# Substitutions in a minibinder against RelE

The binder covered a largely helical surface of the addiction module toxin RelE from Methylocella silvestris, where hydrophobic side chains lay among lysines and glutamates. The 76-residue minibinder met it mainly through its first and third helices. All binding outcomes here rest on computed structures and their evaluation, with nothing measured.

Target sequence: MKAYRTRSFQREAKNDGVSDEDCAEALRRAERGLIDADLGGCLIKQRIPRGNRGAAKGSSAIIFYKREEIAVYLHIFPKSGKANLTRSELEAYRAFAQELEKLTAEKFEELVAKKGWRELQI

Starting design, the first incumbent: QLSESIYKPAIMMLDIAREAPDVRLDEEARERARALEEAAEEFRRSGGSSRSGDRLVRALRRFVDAYRRARERRER

Backbone model:
């Protein structure tokens, strides 16, 4: 399994106090079949607990997810404010996910390198 | 929050088309990619206004449709 974070996700997660280990644990739960919300089209929404603050204070993330293969963290919802995508926003993420899914491994890695997506240690 | 959610996948779609293309774009798809870029930039400059957001959604849908048609021609 390889996991990545987009540059914008890295920045937003840091600002929201979400650690790499917090993200890794959320993904490990998905690998065990514990998916908090299946959005279709290889998109999931997972809760990310924030350290010692308890699950009720955790953030949520939109993740491109193919079990046992690859994950890409795309968006973080902070614990305050909006917690769901609108229909138009979901359609936009689905369009991206569909095209991302169709890339060959070589093309995916070109995208990762050019856009500076960082690997997450699982 | 709302504004960032539509802007990010629009930029990500352009990234696929330009940085990791599996599909050669025809003239229509290239024009719609330029229109999508312009809509995304206006959205960012306006601070994510509702009107610019609606234009961004429409530009994105038009680009995705053109991109998909170009892919279908290649895969037939």
């Amino acid at each position: 399994m390889k996991a990545y974070r987009t540059r914008s996700f890295q920045r937003e997660a840091k600002n929201d106090g979400v650690s790499d280990e917090d993200c890794a644990e959320a993904l490990r739960r998905a690998e065990r079949g514990l998916i908090d919300a299946d959005l279709g089209g290889c998109l999931i929404k997972q809760r990310i607990p924030r350290g010692n603050r308890g699950a009720a204070k955790g953030s949520s993330a939109i993740i491109f997810y193919k079990r046992e293969e690859i994950a890409v963290y795309l968006h973080i919802f902070p614990k305050s404010g909006k917690a769901n995508l609108t229909r138009s926003e979901l359609e936009a993420y689905r369009a991206f996910a569909q095209e991302l899914e169709k890339l060959t491994a070589e093309k995916f890695e070109e995208l990762v390198a050019k856009k500076g997506w960082r690997e997450l240690q699982i | 929050q709302l504004s960032e959610s539509i802007y990010k996948p629009a930029i990500m779609m352009l990234d696929i088309a330009r940085e990791a293309p599996d599909v050669r774009l025809d003239e229509e798809a290239r024009e719609r990619a330029r229109a999508l870029e312009e809509a995304a930039e206006e959205f960012r400059r306006s601070g994510g206004s509702s009107r610019s957001g609606d234009r961004l959604v429409r530009a994105l849908r038009r680009f995705v449709d053109a991109y998909r048609r170009a892919r279908e021609r290649r895969e037939r």

## Trial 1: D22Y

Variant D22Y was predicted to be a severely compromised binder. The binder's loop residue Asp22 had rested against target Leu103 and Lys107. With tyrosine, no reliable pose emerged, so contacts could not explain the result.

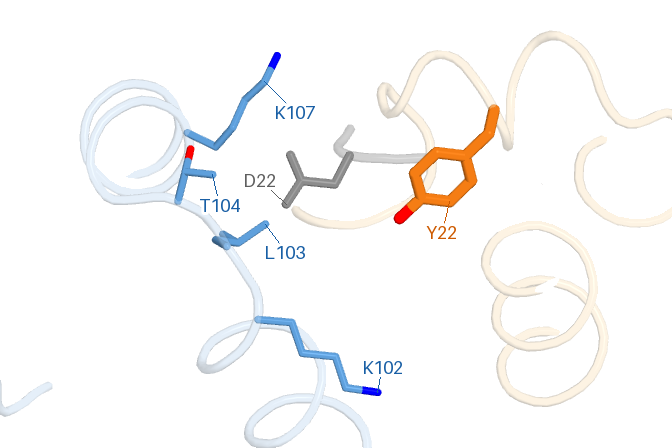
D22Y laid onto the earlier pose near target Leu103 and Lys107, with the old side chain gray, the new orange and target residues blue. In every panel, a dashed line is a polar contact in that particular model; the description keeps to bonds found in a majority of the models.

## Trial 2: K8T

The modelled complex bearing K8T was likely looser than the incumbent's. In helix 1, Lys8 had formed a salt bridge with target Glu12 and hydrogen bonds to His75 and the Leu74 backbone. The shorter threonine only grazed target Ser8 and Leu74, apparently replacing those bonds with too little.

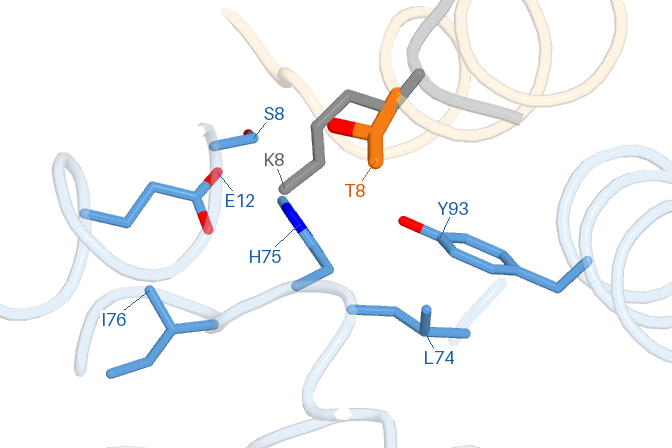
K8T beside target Ser8, Glu12, Leu74 and His75.

## Trial 3: K8S/D22E

K8S/D22E sharply reduced predicted target engagement. Serine kept only a hydrogen bond to target Glu12, while the new loop glutamate found no stable partner. Binder Asp15 also traded its salt bridge with target Lys115 for one with Arg7. Neither substitution could be blamed alone.

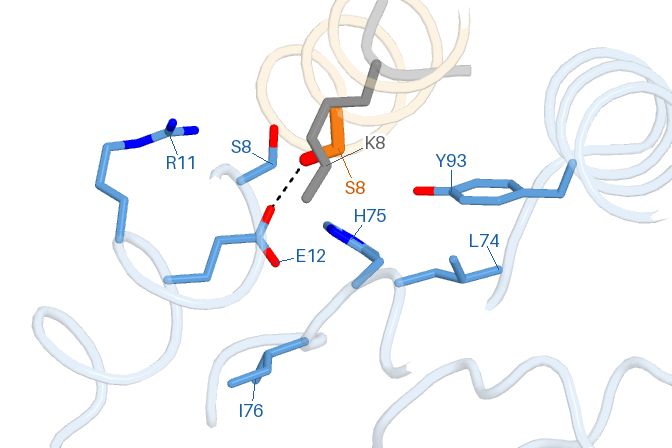
K8S beside target Glu12, Leu74 and His75.

## Trial 4: I16L/A20G

Variant I16L/A20G behaved in the model as a much poorer binder. Ile16, in helix 1, had lain against target Phe96, Glu99 and Leu100; leucine instead met Leu103 and Lys107. The loop's Ala20 had contacted that latter pair, but glycine only brushed target Lys107 and Glu110. Altered side-chain shape and a more flexible loop may both have contributed.

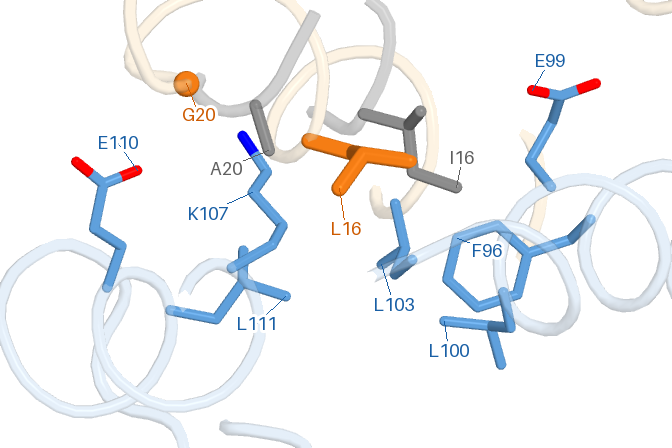
I16L/A20G near target Phe96, Leu100, Leu103 and Lys107.

## Trial 5: E19D

The complex bearing E19D was predicted to be far looser. Glu19, in helix 1, had packed against target Lys114 and Lys115, forming a salt bridge with the former. Aspartate paired with Lys115, which lost its bridge to binder Asp15. Charge was unchanged, suggesting that reach mattered.

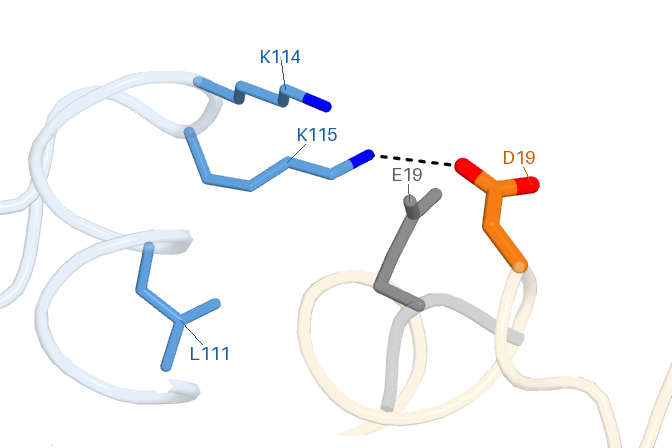
E19D beside target Lys114 and Lys115.

## Trial 6: R71Y

R71Y greatly lowered computed engagement. Arg71, in helix 3, had formed a salt bridge with target Glu99 despite lying against the like-charged Lys102. Tyrosine scarcely reached Lys102 and lost the bridge, which probably outweighed any relief from repulsion.

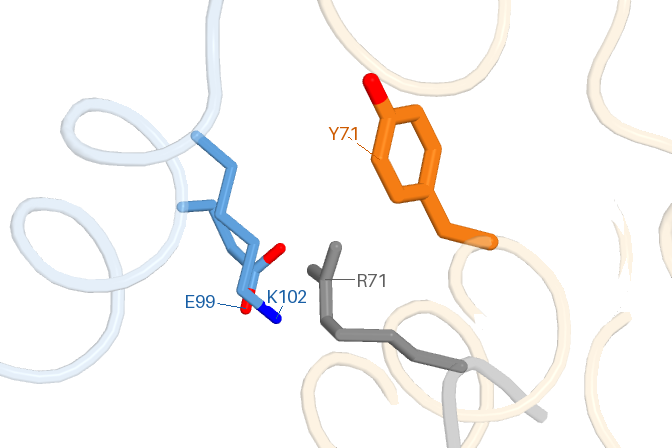
R71Y beside target Glu99 and Lys102.

## Trial 7: D22G

Variant D22G was modelled as a much weaker binder. Glycine kept neither of aspartate's contacts with target Leu103 and Lys107, and binder Ala20 also left Lys107. Removing the side chain may have unsettled the loop.

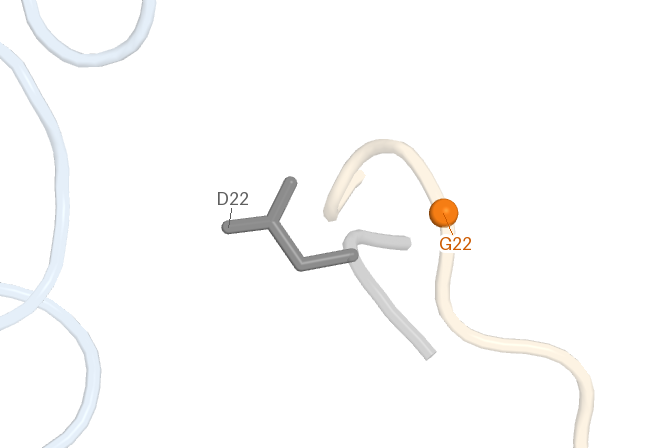
D22G, with the old binder laid onto the new pose and no target residue near enough to draw.

## Trial 8: D22Q

The predicted complex bearing D22Q was about as tight as the incumbent's, and the starting design was retained. Glutamine lost target Lys107 but still lay against Leu103, a contact not seen with glutamate or glycine. Touching Leu103 therefore seemed more relevant than carrying a negative charge.

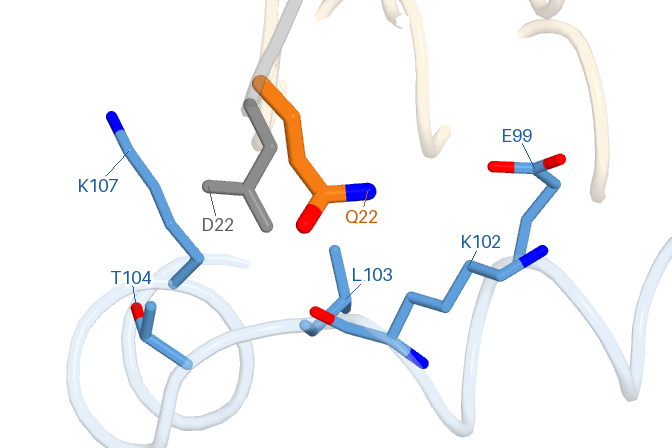
D22Q near target Leu103 and Lys107.

## Trial 9: I6A/D15E

I6A/D15E reduced predicted engagement. In helix 1, Ile6 had covered target Ser88 and Glu89, whereas alanine made only glancing contacts. Glutamate at binder position 15 lost aspartate's salt bridge to target Lys115, which paired with binder Glu19 instead. Either loss could have been responsible.

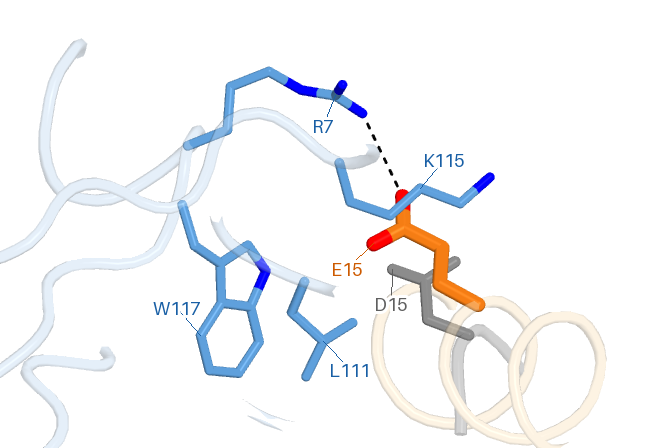
D15E near target Arg7, Lys115 and Trp117.

## Trial 10: Q1S/A20S

Variant Q1S/A20S was predicted to bind far less well. The binder's terminal Gln1 had no lasting contact, and serine merely skimmed target Glu89. At loop position 20, the more polar serine lost alanine's packing against target Leu103 and Lys107. That seemed the likelier cause, although it was not tested alone.

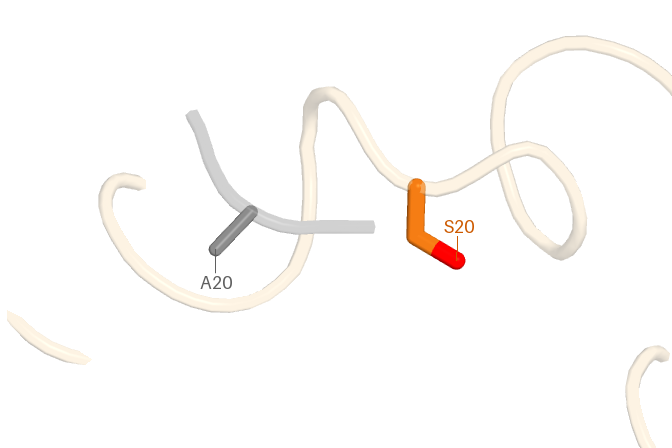
A20S, with the old binder laid onto the new pose and no target residue near enough to draw.

## Trial 11: K8D

The complex bearing K8D was predicted to be far tighter, and this variant became the incumbent. Aspartate gave up lysine's links to target Glu12, Leu74 and His75. It instead hydrogen-bonded to both the side chain and backbone of target Ser8 and nestled against Thr6 and Trp117.

The pose shifted, bringing binder Leu2 onto target His75 and Leu85 while binder Ile16 left Phe96. A short carboxylate readily accepts hydrogen bonds near the start of a helix, where target Ser8 lay, and this may have supplied an anchor that threonine and serine had not.

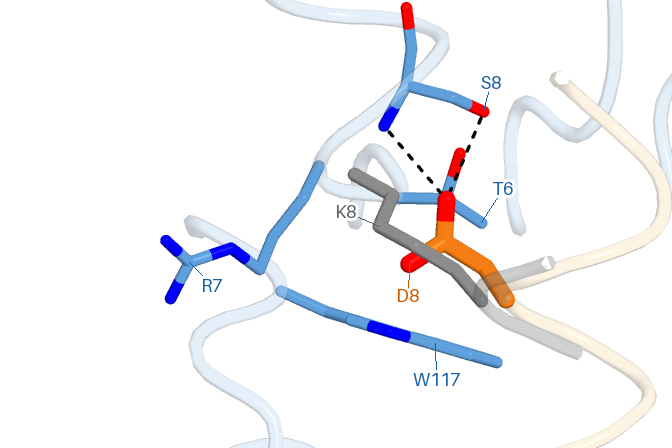
K8D near target Thr6, Ser8 and Trp117, with the old binder laid onto the new pose.

## Trial 12: R68L

R68L, added to the K8D incumbent, strongly reduced modelled engagement. Arg68, in helix 3, had only brushed target Gln98 and Glu99, and leucine similarly brushed Ala95. The pose moved, and binder Asp8 lost its packing against target Thr6 and Trp117. The faint local contacts did not explain why.

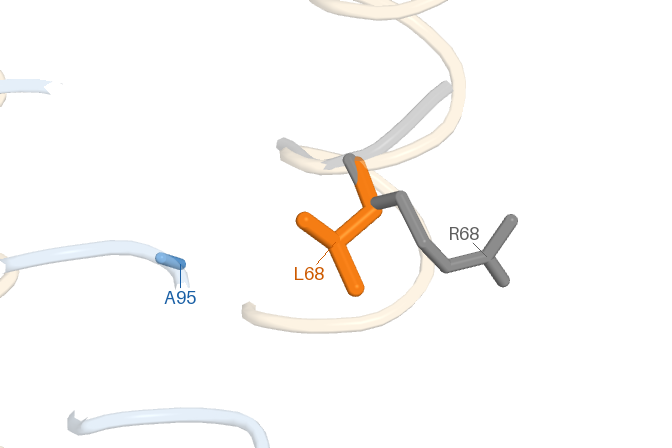
R68L near target Ala95, with the old binder laid onto the new pose.

## Trial 13: L2Y/D8Q

Variant L2Y/D8Q was computed to be a compromised binder. Leu2, early in helix 1, had sat among target His75, Phe77, Leu85 and Glu89; tyrosine only grazed Glu89, perhaps being too bulky. Glutamine touched target Ser8 without aspartate's hydrogen bonds. The pose shifted again, and the two effects could not be separated.

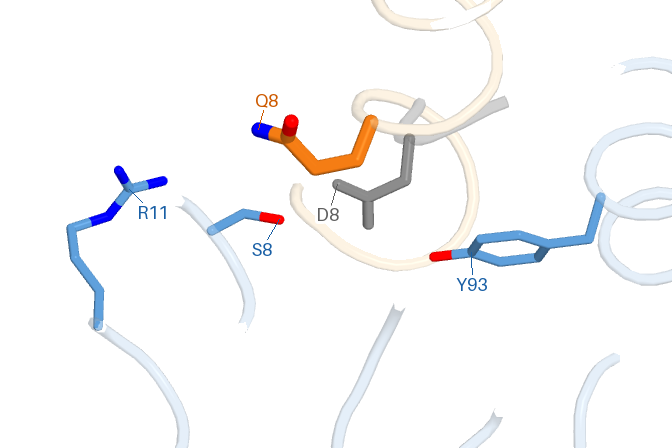
D8Q near target Ser8, Arg11 and Tyr93, with the old binder laid onto the new pose.

## Trial 14: L2V/I11L

The modelled complex bearing L2V/I11L was likely tighter, and both substitutions joined K8D in the incumbent. Valine retained leucine's partners and added target Lys82 and Tyr93, suggesting that a compact side chain seated better. Further along helix 1, Leu11 made weaker contact with target Lys115 than isoleucine had. The contacts pointed toward valine, but no variant isolated its contribution.

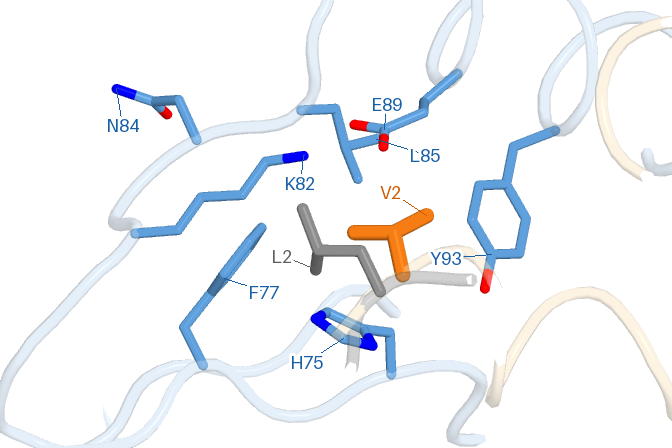
L2V among target His75, Phe77, Lys82, Leu85, Glu89 and Tyr93.

## Trial 15: M13L/L60F

M13L/L60F cut predicted engagement sharply. Met13, in helix 1, had contacted target Phe96 and Glu99, but leucine kept only Glu99. In helix 3, Leu60 had hardly reached target Ala92, whereas phenylalanine pressed against Ala92 and Phe96. Binder Val2 lost target Leu85, and binder Ser5 its hydrogen bond to Tyr93. Together, the substitutions may have unseated the start of helix 1.

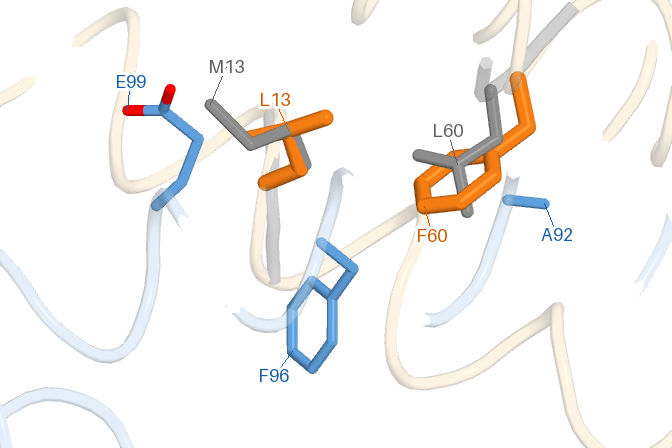
M13L/L60F beside target Ala92, Phe96 and Glu99.

## Trial 16: R61I

Variant R61I was predicted to bind about as well as the incumbent and was not adopted. Arg61, in helix 3, had lain against target Glu91 and Ala92, with a salt bridge to Glu91. Isoleucine kept the packing and added target Ser88, so the bridge appeared replaceable.

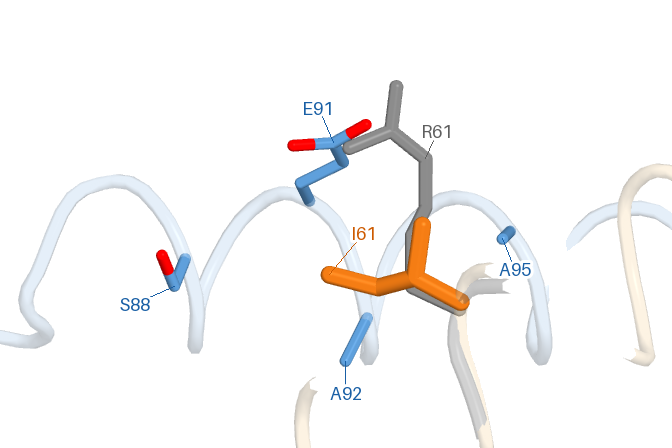
R61I beside target Ser88, Glu91 and Ala92.

## What the predictions favored

The best design carried L2V/K8D/I11L. Its interface was confidently modelled, and it was predicted to bind far better than the start.

Final design: QVSESIYDPALMMLDIAREAPDVRLDEEARERARALEEAAEEFRRSGGSSRSGDRLVRALRRFVDAYRRARERRER

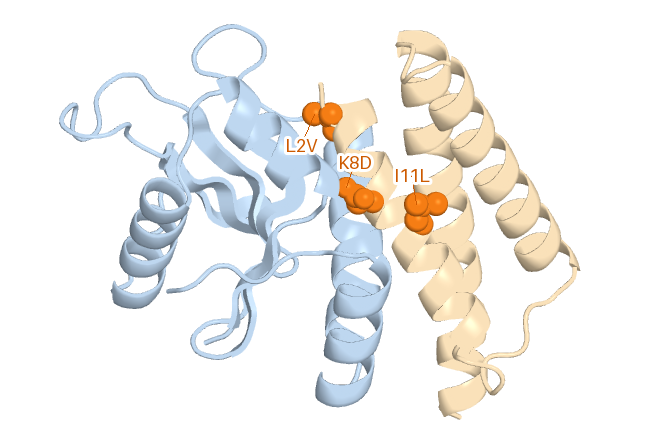
The final complex, with the target pale blue, the binder pale orange and the L2V/K8D/I11L side chains as orange spheres.

The predictions favored a short hydrogen-bond acceptor, aspartate, at binder position 8 facing target Ser8, and a compact hydrophobic residue at position 2 near target His75, Phe77 and Leu85. Binder Ser5 added hydrogen bonds to target His75 and Tyr93. Binder Pro9, Met12, Met13 and Val64 covered target Phe96, with Met12 also reaching Leu111, Val112 and Trp117, although none of these was varied alone.

Around this core, the models favored acidic Asp15 and Glu19 on the binder facing target Lys107, Lys114 and Lys115, and binder Arg71 facing target Glu99. Binder position 61 tolerated isoleucine, and position 22 tolerated glutamine in the starting pose.

The predictions argued against shortening binder Glu19, placing glycine or tyrosine at position 22, tyrosine at 71, or leucine at the seemingly peripheral 68. On weaker evidence from paired substitutions, they also discouraged aromatic bulk at binder positions 2 and 60 and replacing Ala20.